Client: The target is a bacterial isoprenyl transferase, with this sequence: MDGNGRWAKQRMLPRVVGHQRGVEAVRRTVRAAGEIGLEALTLYAFSTENWRRPEDEISALMGLLKRFILADLEEIAGNGVRLRIIGDYKAFPADVVELLDGALTRTAGNTGLNLVIALNYGAQDEIARAAAKAAAEGAVTVDTIAAHLDTADLPPLDLIIRTSGEVRLSNFLLWQAAYAEMAFLDVLWPDFTGEHLAAALADFGKRERRYGGR

The starting minibinder is: HNYHNGNYTPEEVREAIVEAMHENEALILRLGELPPSEENDRLGDEMERLMNRLEDMYIQNMHADAAERDRLIRQVVEIRERLGELREQLARQ

Folding the sequences together gives this model.
């Protein structure tokens, strides 16, 4: 979910327009994922490296998260979406944590799309935590690390989509990405649509079929 | 839209705040369809401030007593009146 400020700057528009378009893109993507029938969708909303950004950018990212939770959760919960969070979100302000915990509780019984929000998440930190848990229980192996990842109870990762023209993972799901396909798109996040998602999934399906896919 | 006299439930206040948030979102999106200008930059700043107020009010409501809920509803009314004015300003462009 990157490029909201760049999107607005390129168009000489107020920053608030770029942020709101970013929220609309989240709404469209979650809706499309549910309609397509995805089992899980993971959004990289806030990385551990985002704490190094200027304070006004951190505030904007927190605002985006709050707006999504406050404005959309009741509809998403009513549509059967189950919210999950990976990362150390309890490092956020207490009022944000209370909102997030309420959202998790509200959707915990839902059986539809698993919407996973990565908040204060870094894959290197996740792997280190998983390895420490594996060591405490006995052997550190590929299987025991995988069993302790934040995503251990989610389906295997099939596809990573990176928008905004960046060609890098930025500490996102590094362990899980070992066999995932990748799609690097030039579109900025505010312009990302359900059609972009469907096209990326269709291309993924062709890759699987070509190589004897599952 | 049915604001009654006093004794608002937490849910009624929450719904009023969220409705005002959606009204503000619609104006922000409409602002993005207009040509850039200094006036539209100032309107964007105001819409951002109104959204921040609504978000804070939502959080205040999570722990509000009855008197605080009455104050929050009055604040929602004030914000929605201002949103109406902004809507008219955007319509003239």

Consultant: All structures and binding effects discussed here are computed predictions, not laboratory measurements.

Client: What does E25Q do in the binder's first helix?

Consultant: It is predicted to leave binding about the same. The side chain stays against target Q20 and trades its salt bridge with target R27 for a hydrogen bond. It also stops placing a negative charge near target E24, so the effects may cancel. The starting design remains the running best.

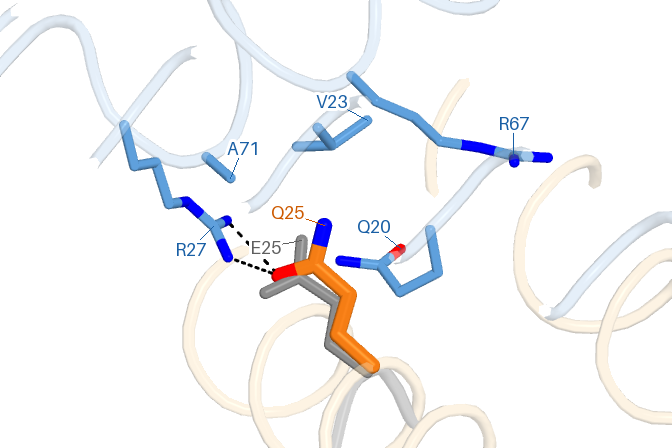
E25Q with target Q20, R27 and R67, showing the old side chain in gray, the new one in orange and target residues in blue. Only one of the repeated predictions is pictured each time, with dashes for its possible hydrogen bonds; the discussion ignores those that don't recur across predictions.

Client: And I17L+M21I+M62I?

Consultant: This variant comes out ahead in the prediction and becomes the running best. In the first helix, binder residue 17 has no lasting target contact either way, and residue 21 goes from resting on target L70 to skimming it. In the second, residue 62 loosens its contact with target E98. These lighter contacts don't explain the gain, and no single mutation can be credited.

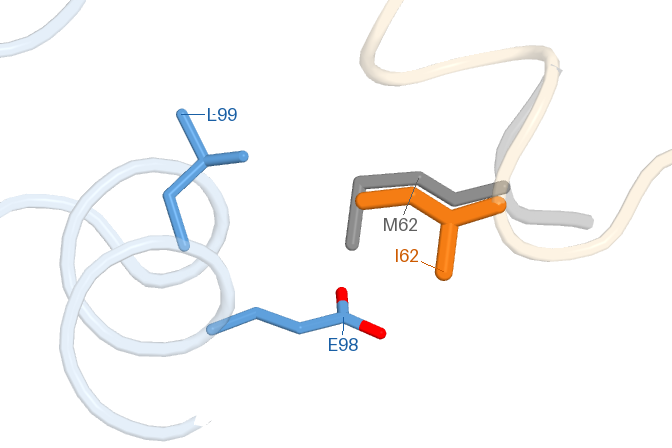
M62I beside target E98 and L99.

Client: What happens with E25R+I28V+Y58F?

Consultant: It is predicted to be very damaging, and is set aside. With no reliable placement of the binder, only the old contacts offer clues. The variant reverses the charge facing target R27, shortens the side chain covering target V16 and V17, and removes a hydroxyl near target L70 and L99. Any of these could contribute.

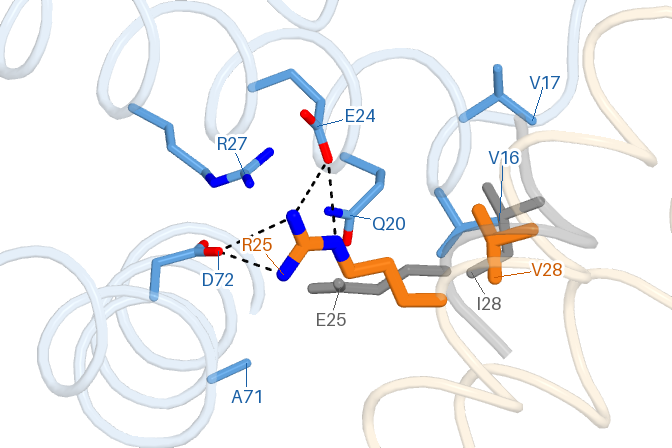
E25R+I28V with target V16, V17, Q20, E24 and R27.

Client: How about E25G+L29M+G44A?

Consultant: It falls far behind the running best in the prediction. Glycine at binder position 25 gives up the bridge to target R27 and may destabilize the helix. M29 keeps the leucine's contacts with target Q20, R21 and E24, while A44, in the second helix, meets target P14. Binder E48 also loses its salt bridge to target R15, so lost polar pairings are a plausible cause.

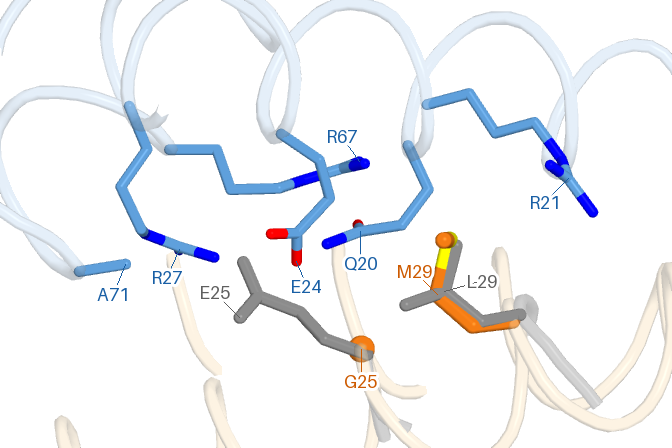
L29M+E25G with target Q20, R21, E24 and R27.

Client: What about G32I+P36M+I59Y?

Consultant: The combination is predicted to weaken binding and is dropped. Binder I32 presses on target V17 and R21, which glycine only grazed. M36, in the connecting loop, still meets target M12, and Y59 adds a hydrogen bond to target E98. Meanwhile binder R14, H22 and E55 lose contacts, so the added bulk may shift the fit.

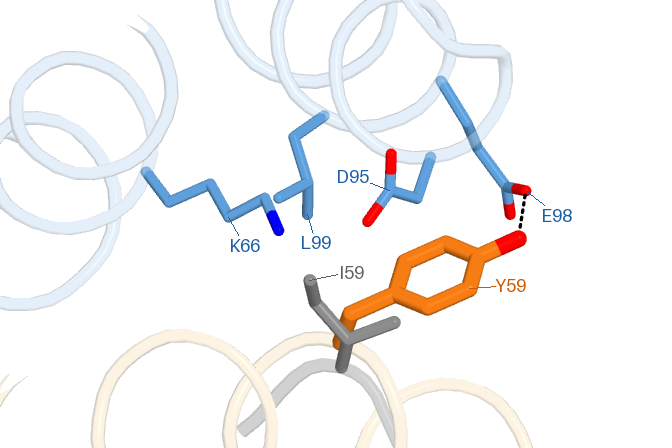
I59Y among target K66, D95, E98 and L99.

Client: And L29V+D41E+E55D?

Consultant: Predicted binding is weaker, so the running best stands. Binder E41 reaches target P14, but V29 draws back from target Q20, R21 and E24, and D55 loses the salt bridge to target R67. Both shortened side chains keep their chemical character, which suggests that reach matters at one or both positions.

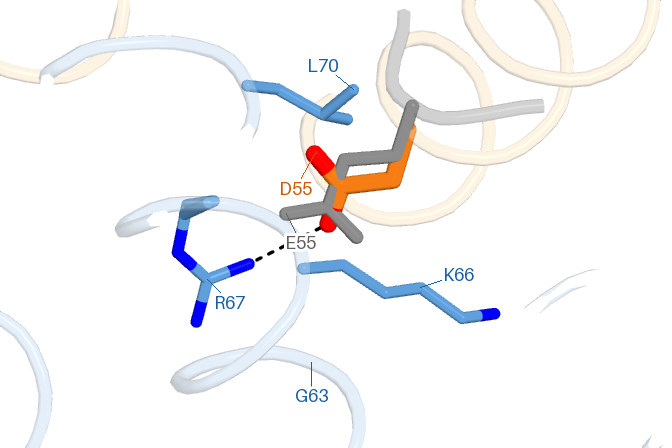
E55D with target G63, K66, R67 and L70.

Client: What does V18L do alone?

Consultant: It is predicted to be tolerated, without displacing the running best. Like valine, leucine only brushes target L70. Binder D56 gains a salt bridge to target K66, while binder R14 leaves target E74, for no clear net benefit.

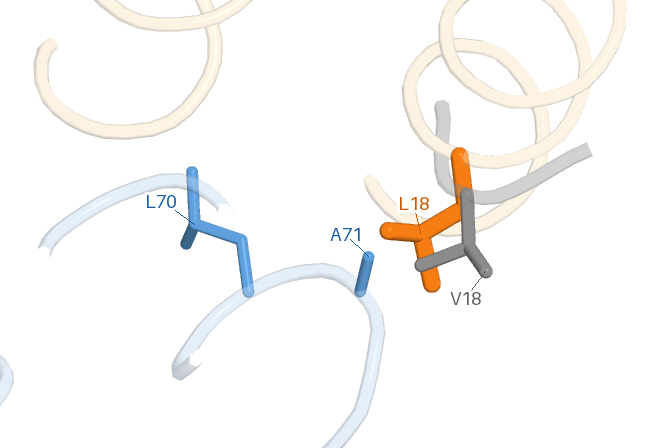
V18L near target L70 and A71.

Client: How does L31E+E48K+Y58L fare?

Consultant: It is predicted to weaken binding sharply and is discarded. The binder's position becomes too uncertain to read new contacts. Binder L31 lay against target V17, a greasy partner ill suited to glutamate, and E48 paired with target R15, which should repel lysine. The effect of replacing the ring beside target L70 and L99 can't be separated from these.

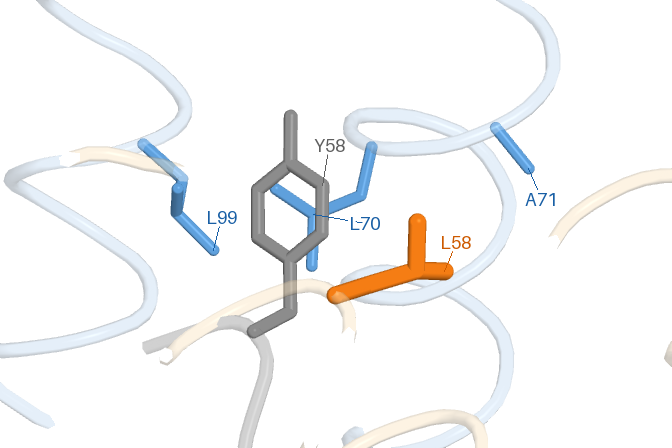
Y58L with target L70, A71 and L99.

Client: What about R14Q+E33A+M51A?

Consultant: This variant also ends up far behind in the prediction. In the first helix, binder Q14 scarcely reaches target E74, which arginine contacted, and A33 loses a faint contact with target R21. In the second, A51 still touches target R67 but offers less nonpolar surface than methionine. The loss can't be assigned to one mutation.

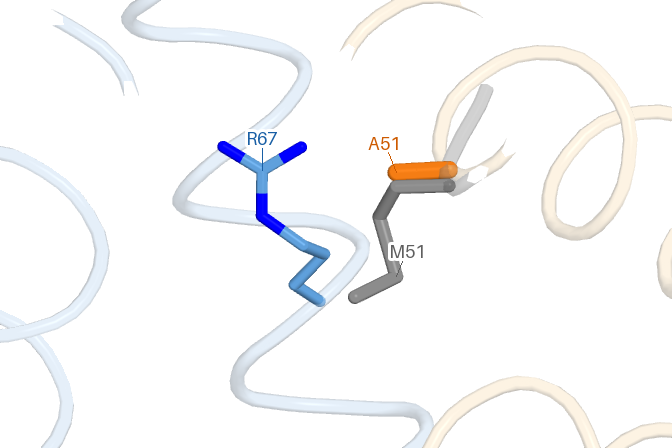
M51A next to target R67.

Client: And M51W?

Consultant: It is predicted to be highly damaging, leaving the running best in place. Tryptophan still lies against target R67, but binder E55 switches its salt bridge from that arginine to target K66, and binder R14 loses target E74. A rigid ring may disturb an arrangement that flexible methionine accommodates.

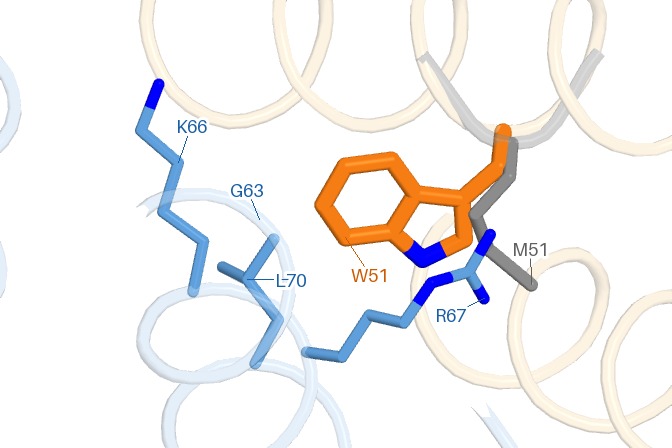
M51W with target G63, K66, R67 and L70.

Client: What does P36L do in the loop?

Consultant: It is predicted to weaken binding and is not kept. Leucine touches target M12 just as proline does, though binder R14 loses target E74. The local contacts explain little; proline's rigidity may help shape the loop between the helices.

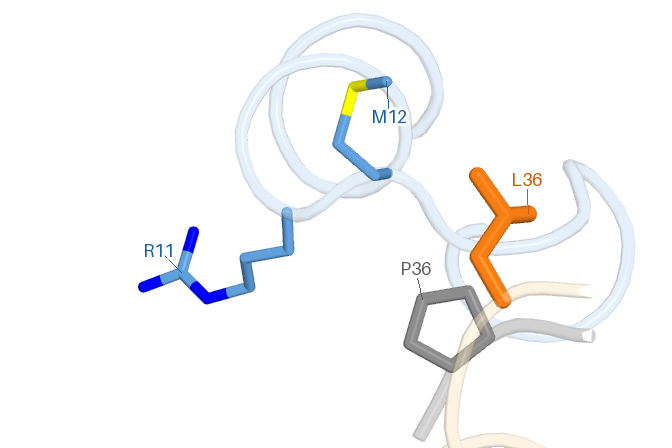
P36L beside target R11 and M12.

Client: How about E25D+P36Y+H63F?

Consultant: The prediction puts it far behind the running best, with no trustworthy bound arrangement. The variant shortens the binder side chain bridging to target R27 and replaces the proline beside target M12. Phenylalanine also cannot make the hydrogen bond from binder H63, just past the second helix, to target E98. Each is a possible cost.

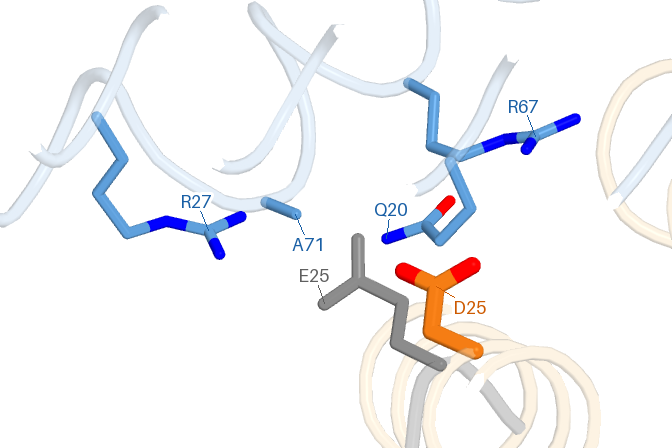
E25D with target Q20, R27 and R67.

Client: What happens with Y58A?

Consultant: It is predicted to strengthen binding and becomes the running best. Alanine keeps contact with target L70 but gives up target L99. Binder R14 and V18 now settle against target L70, and binder I21 against target R67, although some other contacts lapse, including binder R14 with target E74. Removing the ring may let the first helix sit closer. The earlier phenylalanine and leucine came with other mutations, so they don't isolate the effect of size.

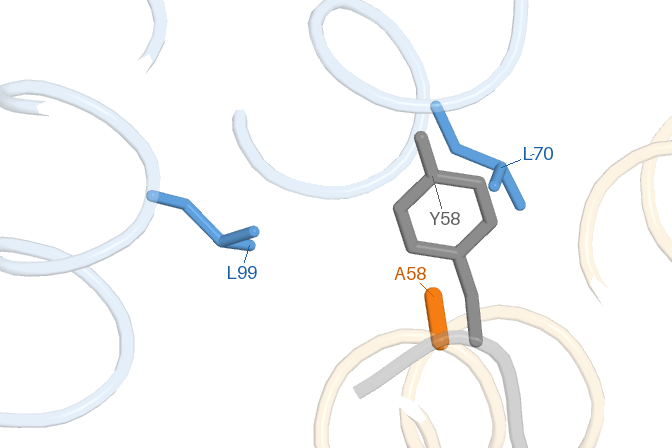
Y58A with target L70 and L99.

Client: And H1Q+E25R+I59L?

Consultant: It is predicted to weaken binding greatly and is not carried forward. Binder residue 1 stays clear of the target. E25 now bridges to both target R27 and R67; arginine pairs with target E24 and D72 instead, but puts a positive charge near R27. Binder L59 retains target K66 and D95 while losing L99. The charge reversal is a likely contributor, though it is not isolated.

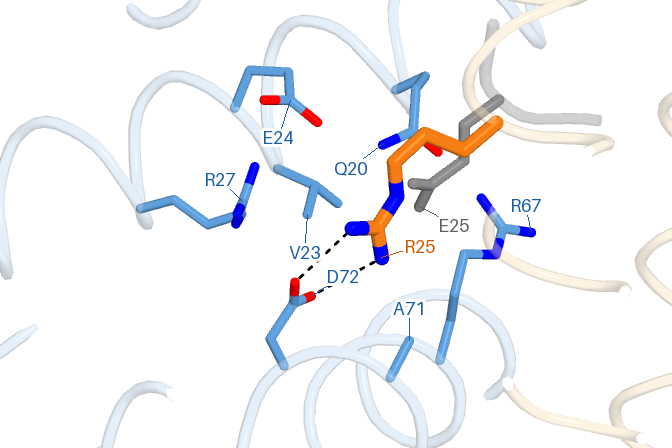
E25R with target Q20, E24, R27, R67 and D72.

Client: What about I21A?

Consultant: It comes out behind the running best in the prediction. Isoleucine fits against target R67 and L70, whereas alanine hardly reaches L70. The salt bridge from binder E55 to target R67 also disappears, as does the hydrogen bond from binder E25 to target Q20. Nonpolar bulk here seems to support the surrounding polar contacts.

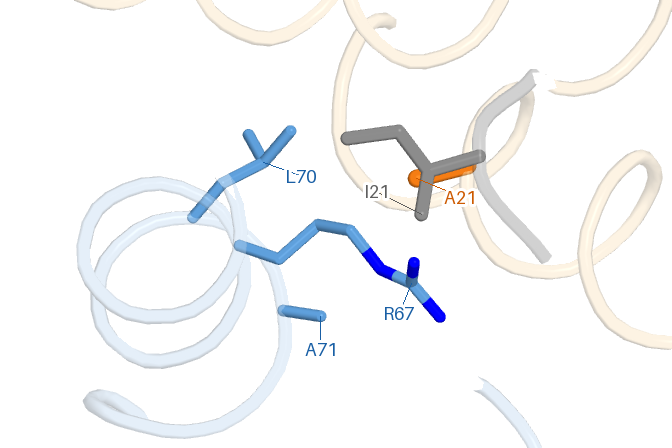
I21A with target R67, L70 and A71.

Client: How does I28F fare?

Consultant: Predicted binding drops steeply, so isoleucine stays. Phenylalanine keeps target V16 and Q20 but loses V17, and binder E25 again loses its hydrogen bond to target Q20. The flat ring probably fits this patch less well than a branched side chain.

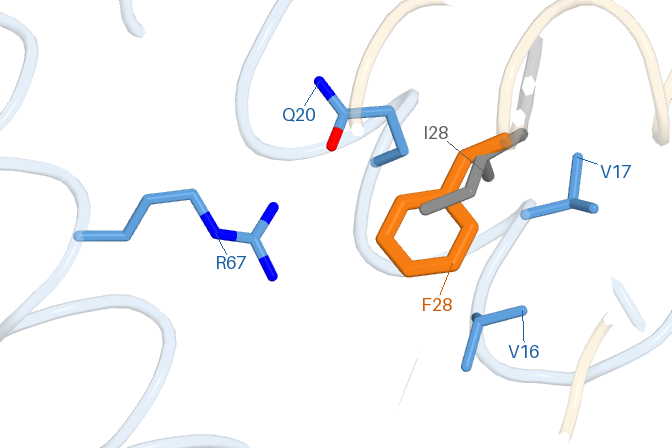
I28F with target V16, V17 and Q20.

Client: And G32W?

Consultant: It is predicted to be severely damaging and is not adopted. The binder has no dependable placement. Glycine lies close to target L13 and V17, so tryptophan probably lacks room. That is consistent with the earlier setback involving G32I, although other mutations accompanied it.

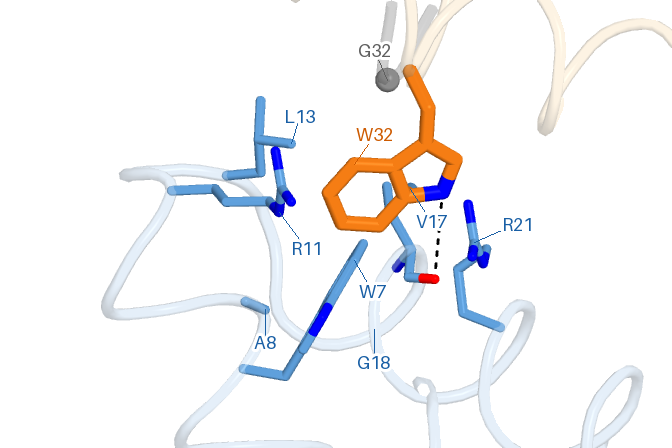
G32W among target W7, R11, L13, V17 and R21.

Client: Which design is best overall?

Consultant: The one carrying I17L+M21I+M62I and Y58A. It comes out far ahead of the start in the prediction, with a confidently modelled interface. Its sequence is: HNYHNGNYTPEEVREALVEAIHENEALILRLGELPPSEENDRLGDEMERLMNRLEDMAIQNIHADAAERDRLIRQVVEIRERLGELREQLARQ

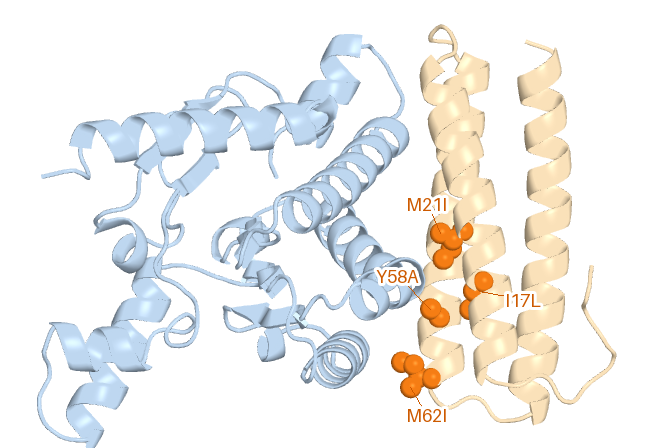
The final complex, with the target in pale blue, the binder in pale orange and side chains that differ from the start as orange spheres.

Client: What does this target want from a binder?

Consultant: The predictions favor well-fitted nonpolar side chains in two areas. Around target V16, V17 and Q20, binder I28 is flanked by L29 and L31, with tiny G32 leaving room and P36 meeting target M12. Around target R67 and L70, they favor isoleucine at binder position 21, methionine at 51 and alanine at 58, with binder R14 and V18 also covering L70. Binder I59 and I62 extend this surface to target L99.

Acidic binder residues meet the target's positive charges: E48 pairs with R15, E55 with R67, D56 with K66, and E25 with R27 and R67. Neutral glutamine at binder position 25 is predicted to be tolerated in the starting design. Binder H63 adds a hydrogen bond to target E98.

The clearest things to avoid, according to the predictions, are large rings at binder positions 28, 32 and 51, alanine at 21 and leucine in place of P36. Reversing or shortening the acidic side chains also looks unfavorable, though that evidence comes only from combined mutations.